Sequence changes in a nanobody against a DUF6894 protein

The target was a DUF6894 domain-containing protein from an Alphaproteobacteria bacterium: MARYFFNLRSPDKFIPDTEGQEFANLVAAKEDGLIAVREILSELVKSGGVIDTSALEITDASGTVRATIPLRQALRFSAE

The starting binder was a nanobody (VHH) of 123 residues: QVQLQESGGGLVQPGGSLRLSCAASGDDVYFFAMGWYRQAPGHQRELVAVKRSGGKPRYTESVKGRFTISRDNARKMVYLQMNSLKPEDTAVYYCNALALYTVLGRLEGADYWGQGTQVTVSS

The two are predicted to dock like this:
């Protein structure tokens, strides 16, 4: 088990996750992070918000960034 | 815009149980994290439990194994099941949420707090 923090970095704002959550490993944290990003995208679409270069930053307890999930990365588009 | 309303507090004997509820309201708002804090007289407010939409809950050490946080995301509810209550659990319990929303098309976030509900554990 390890504690990971899901911070949201916007182009002009940083929304920290001060409490964090426990995960079995980084892979589990990244899987949950993708789910969180999809939920954020859902709210942006519903509100007509801009999907910019914001990203979810996953840090460990020392503050080291261990993964970054750009909001755009969770979008899927068909060729048609 | 965002409002949080707690309920379920009260007086209970040591060893007893209570279930706190918090109803969140707000249009076009995503509750990234919801949780419970408590404040006893003469003490600073302290975390009790927090839960993101996904992932595992986090608890302060003194309540692990006795308290369980859960969320109903569709109904925008968070709950705290408190079992094996002790006199030292006596406090005002506050619901807290980190809400994400948009302002002029831009993603914003802020913490919101309820008014608190009193929990008293005594014989």
């Amino acid at each position: 088990m390890a504690r990971y923090f899901f911070n949201l970095r916007s182009p002009d704002k940083f929304i920290p996750d001060t409490e964090g959550q426990e995960f079995a490993n980084l892979v589990a944290a990244k899987e949950d992070g993708l789910i969180a990003v999809r939920e954020i995208l859902s709210e942006l679409v519903k509100s007509g918000g801009v999907i910019d270069t914001s990203a979810l930053e996953i840090t460990d307890a020392s503050g080291t960034v261990r993964a970054t999930i750009p909001l755009r990365q969770a979008l899927r588009f068909s060729a048609e | 815009q965002v409002q949080l309303q707690e309920s379920g507090g009260g007086l209970v004997q040591p060893g007893g149980s209570l279930r706190l509820s918090c109803a969140a309201s707000g249009d076009d708002v995503y509750f990234f994290a919801m949780g419970w804090y408590r404040q006893a007289p003469g003490h600073q407010r302290e975390l009790v439990a927090v839960k993101r939409s996904g992932g595992k809950p986090r608890y302060t050490e003194s309540v692990k194994g006795r308290f369980t946080i859960s969320r109903d995301n569709a109904r925008k509810m968070v709950y705290l099941q408190m079992n094996s209550l002790k006199p030292e659990d006596t406090a005002v319990y506050y619901c807290n949420a980190l809400a994400l929303y948009t302002v002029l098309g831009r993603l914003e976030g802020a913490d919101y707090w309820g008014q608190g509900t009193q929990v008293t554990v005594s014989s």

The site spanned helices, strands and loops of the target and combined hydrophobic and acidic surfaces. In the starting design, L98, L100 and L107 of the binder's CDR3 loop lay against target L8, I15, I40 and L44, while binder G105 formed a hydrogen bond with target V50, backbone to backbone. CDR1 rested on target A36 and E43, and R52 in CDR2 made a salt bridge with target D32.

All structures and binding outcomes here were computed predictions, and none was measured experimentally. Each variant was made from, and compared with, the best design so far, called the reference. Mutations always refer to the binder.

1. With G54R in CDR2, predicted binding was reduced, and the starting design remained the reference. The glycine had made no steady contact, and the arginine variant could not be placed reliably on the target, so no contact explained the loss.

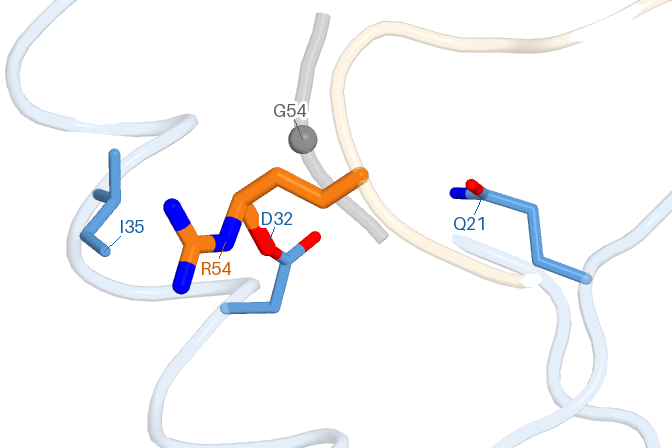
G54R with target Q21, D32 and I35; in the close-ups, the old side chain is gray, the new one orange and the target's residues blue. Throughout, dashed lines are the polar contacts of just the one model drawn; the description keeps to bonds found in a majority of the models.

2. The combination D28R, G54R, T102I and R106Y was expected to be a stronger binder and became the reference. Here binder R54 formed salt bridges with target D32 and E39 and lay against I35, a good chemical match for a long, positive side chain. In CDR1, R28 reached target S47. In CDR3, I102 settled against target L44, and Y106 traded the arginine's salt bridge with target D12 for packing on target V50. Since G54R alone had been unfavorable, any benefit from it apparently depended on the accompanying mutations.

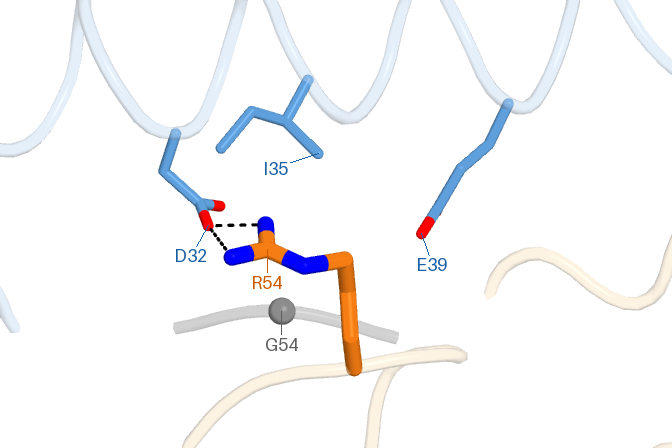
G54R with target D32, I35 and E39.

3. Predicted affinity rose with A33Y and E108D, and both were carried forward. In CDR1, where alanine had made no lasting contact, Y33 hydrogen-bonded to target T18 and covered target E19, while framework L47 lost its contact with that glutamate. In CDR3, the shorter D108 preserved the packing and salt bridge with target K13. The tyrosine seemed the likelier contributor, although neither mutation was tried alone.

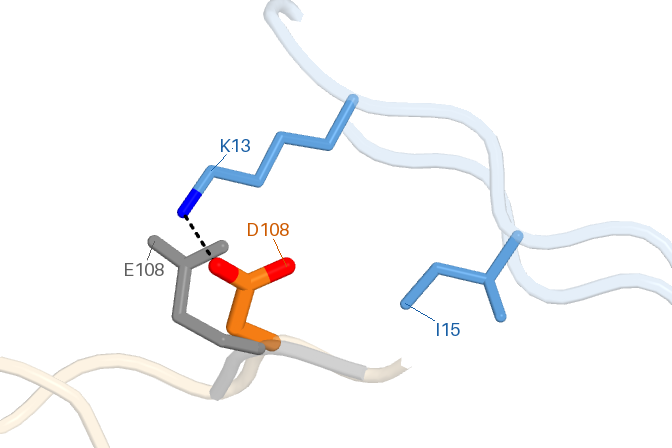
E108D with target K13 and I15.

4. The variant carrying G105T and L107V in CDR3 was predicted to bind much more weakly and was set aside. Binder T105 only grazed target V50, without the glycine's backbone hydrogen bond, and binder Y106 also lost its packing there. Binder V107 still met target L8 but no longer reached I40. A branched residue at 105 may have distorted the loop, while the shorter valine probably filled the hydrophobic surface less well.

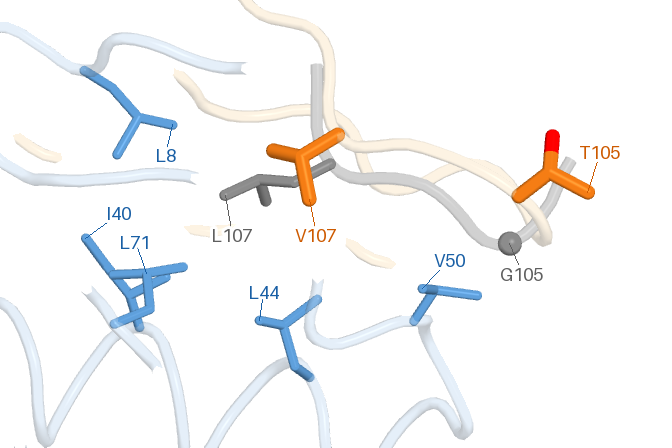
L107V and G105T with target L8, I40, L44, V50 and L71.

5. With V29I in CDR1 and R54V in CDR2, predicted affinity fell sharply, and the reference stood. Binder V29 had only brushed target E43, whereas binder R54 had paired with target D32 and E39 and hydrogen-bonded to the D32 backbone. A valine side chain can do neither, which suggested a cause, but the variant's modelled position was too uncertain to confirm it.

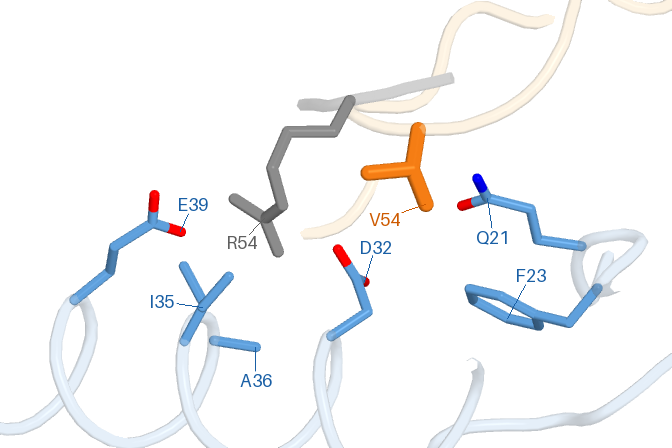
R54V, overlaid on the earlier design's pose, with target Q21, F23, D32, I35, A36 and E39.

6. R54S with Y106R was expected to give a weaker binder, and neither was kept. Binder S54 hydrogen-bonded to target E39 but lacked the arginine's salt bridges and its contact with target I35. Binder R106 formed a salt bridge with target D52 in place of the tyrosine's packing on target V50. The new polar contacts apparently did not make up for those lost.

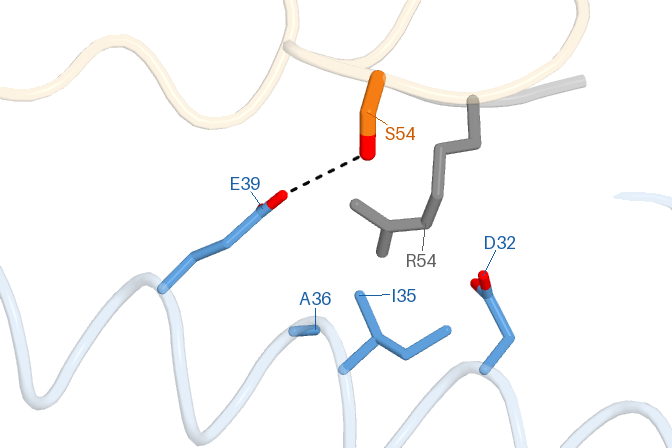
R54S with target D32, I35, A36 and E39.

7. F32Y in CDR1 and R58L in CDR2 reduced predicted binding and were dropped. Binder Y32 stayed against target F6 and added a hydrogen bond to its backbone. Binder L58 still touched target R3 and E19, and removed a positive charge from beside R3, but gave up the salt bridge and backbone hydrogen bond to E19. That loss may have outweighed the gains, which included new packing by binder L47 and L98.

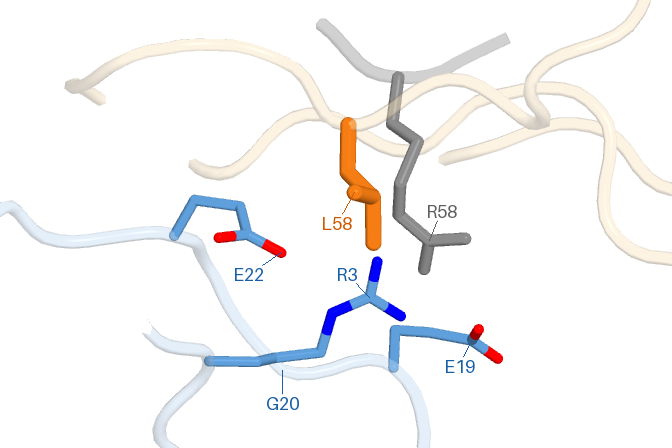
R58L with target R3, E19, G20 and E22.

8. The single mutation G109L in CDR3 greatly reduced predicted binding and was not retained. The glycine had made only glancing contact with target I15, and the leucine variant had no dependable bound structure. This position may have needed glycine's small size or backbone freedom, though the contacts alone gave no explanation.

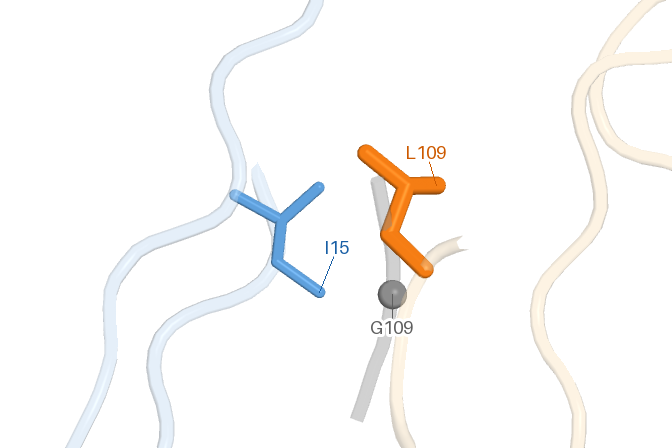
G109L with target I15.

9. The pair Y33E and R52K was expected to make a far weaker binder, leaving the reference in place. Binder Y33 had engaged target T18 and E19, while binder R52 had made a salt bridge with target D17 and hydrogen bonds to G20 and Q21. The variant's placement was uncertain. Plausibly, glutamate was repelled by target E19, and lysine could not reproduce arginine's spread of hydrogen bonds.

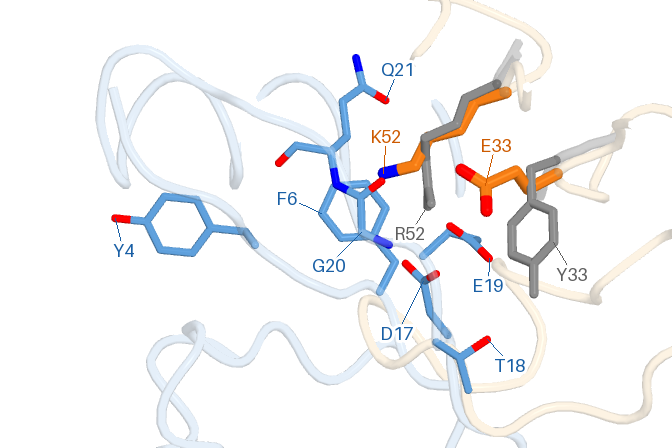
R52K and Y33E, overlaid on the earlier design's pose, with target Y4, F6, D17, T18, E19, G20 and Q21.

10. With K56R in CDR2, the nanobody was predicted to bind more tightly and became the reference. The lysine had no persistent contact, and the arginine only skimmed target Q21. Elsewhere, binder Y106 gained packing against target D52, and binder R54 lost its hydrogen bond to the backbone of target D32. These small shifts did not clearly explain the gain.

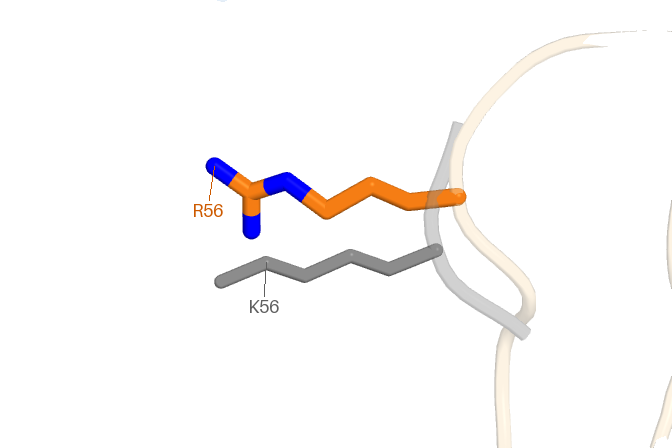
K56R, with no target residue near enough to be drawn.

11. Predicted affinity fell steeply with G105P, so glycine stayed. The proline kept the backbone hydrogen bond with target V50 and added packing on it, although neighboring binder Y106 lost contact with target D52. The contacts hardly accounted for so large a drop. As with threonine in variant 4, a more restricted backbone may have suited this loop poorly.

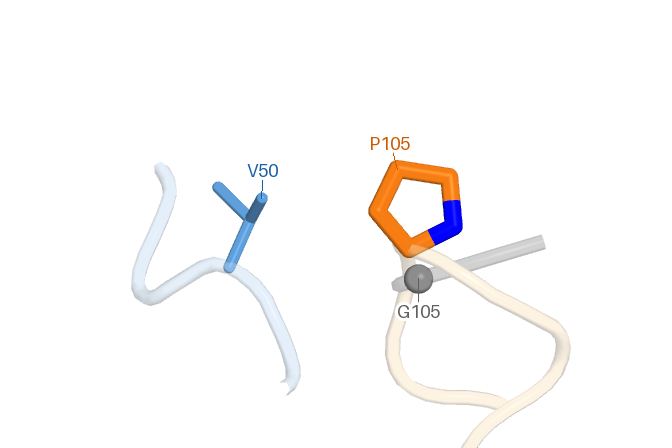
G105P with target V50.

12. Together, Y33S, V50I, R56K and G105I greatly reduced predicted binding and were discarded. In the reference, binder Y33 and V50 had both lain against target E19, and binder G105 had bonded to the backbone of target V50. No trustworthy complex emerged for the variant. It removed the aromatic ring at 33, reversed the favorable K56R and again replaced G105, so several causes were possible.

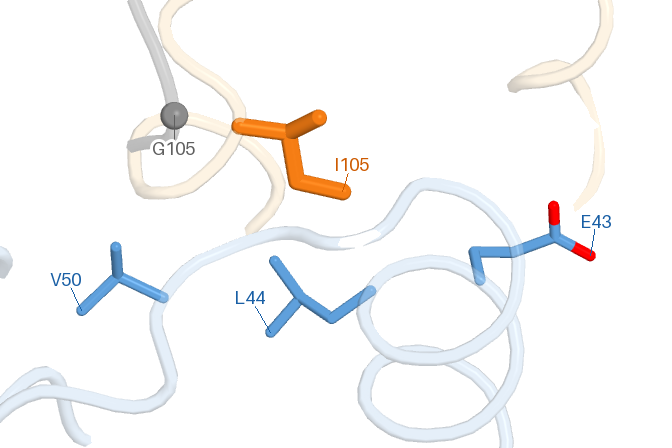
G105I, overlaid on the earlier design's pose, with target E43, L44 and V50.

13. Predicted binding was improved by I102T and D111T in CDR3, and both entered the reference. Binder I102 had rested on target L44 and G49, whereas the restored threonine touched them and S47 only lightly. Binder T111 lost the aspartate's faint contact with target T18. The contacts did not explain the gain, though removing a negative charge near the target's acidic loop may have helped. Isoleucine at 102 was evidently dispensable here.

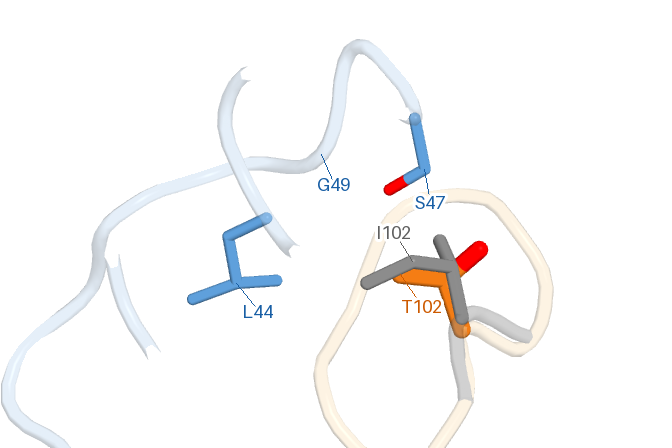
I102T with target L44, S47 and G49.

14. The variant with R56M and L107Y was predicted to bind far more weakly and was not kept. Binder M56 made a backbone hydrogen bond to target Q21. Binder Y107 retained target L8 and L44, reached I15 and hydrogen-bonded with target K13 and S54, but lost I40. Despite the added contacts, a bulky, polar ring may have fitted this hydrophobic spot poorly, and losing binder R56 may also have mattered.

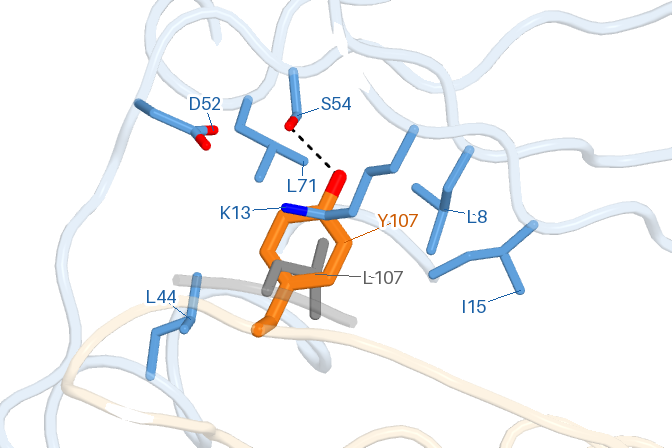
L107Y with target L8, K13, I15, L44, D52, S54 and L71.

15. With Y30W, R54T, R58Y and T102I, predicted affinity fell a long way, and the reference held. Binder W30 kept contact with target E43 but lost E39 and I40. Binder T54 and Y58 offered hydrogen bonds to target E39 and R3, respectively, in place of the arginines' salt bridges. Binder I102 regained packing on target L44, but binder Y33, V50 and L107 all lost interactions. Poorer charge pairing was a plausible part of this widespread disruption.

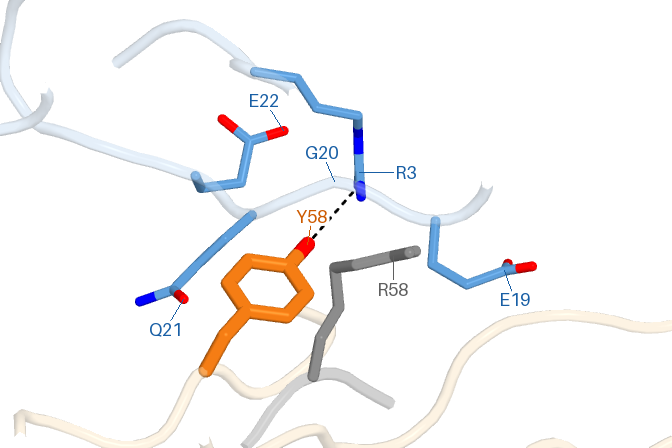
R58Y with target R3, E19, G20, Q21 and E22.

16. The set R52W, S53G, D108T and G109R was expected to yield a much weaker binder and was dropped. Binder R52 had engaged target F6, Q21 and D32, binder S53 had hydrogen-bonded to target E39, and binder D108 had paired with target K13. The variant could not be positioned with confidence. Loss of these side chains, or of G109 as in variant 8, could have been responsible.

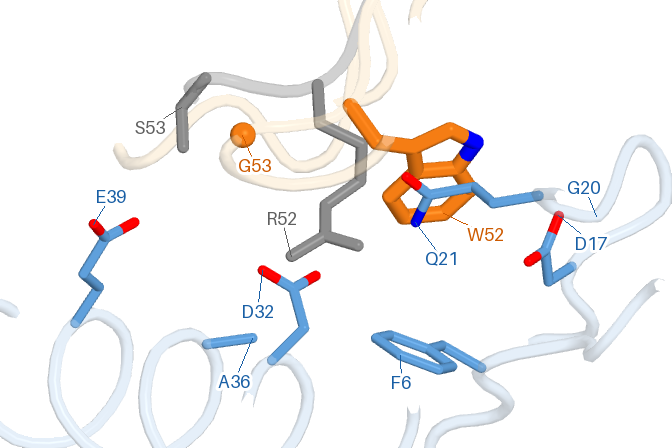
R52W and S53G with target F6, D17, G20, Q21, D32, A36 and E39.

The best design overall was variant 13, which had a confidently modelled interface and was predicted to bind far more tightly than the start. It carried D28R, A33Y, G54R, K56R, R106Y, E108D and D111T.

Its sequence was: QVQLQESGGGLVQPGGSLRLSCAASGDRVYFFYMGWYRQAPGHQRELVAVKRSRGRPRYTESVKGRFTISRDNARKMVYLQMNSLKPEDTAVYYCNALALYTVLGYLDGATYWGQGTQVTVSS

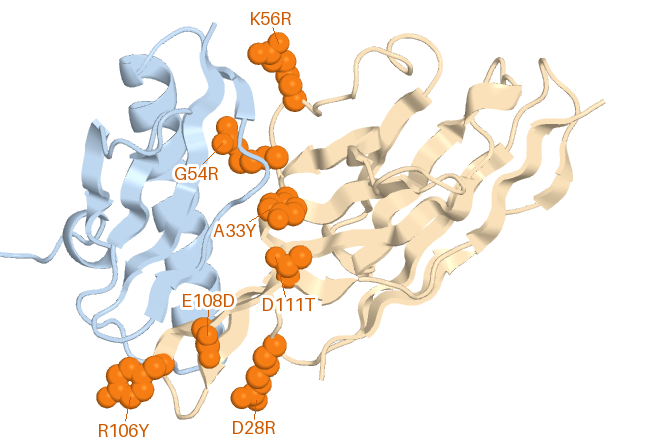
The whole final complex, with the target in pale blue, the binder in pale orange and the side chains that differ from the start as orange spheres.

Against this target's acidic surfaces, the predictions favored an arginine-rich CDR2: binder R52 and R54 at target D32, R54 also at target E39, and R58 at target E19. Binder R56 helped despite little contact, whereas R54 was favored only alongside other mutations. The preferred CDR1 was aromatic, with Y30 on target E39, I40 and E43, F32 on target F6, and Y33 at target T18 and E19.

In CDR3, the favored design placed L100 and L107 on the hydrophobic surface around target L8 and I40, Y106 on target V50, and the acidic D108 beside target K13. It kept glycine at binder positions 105 and 109, where single mutations gave the clearest warnings. On the less direct evidence of combined mutations, the predictions also favored avoiding a smaller or bulkier residue at binder 107, the loss of binder Y33, and the replacement of the CDR2 arginines, even where the substitutes offered new hydrogen bonds.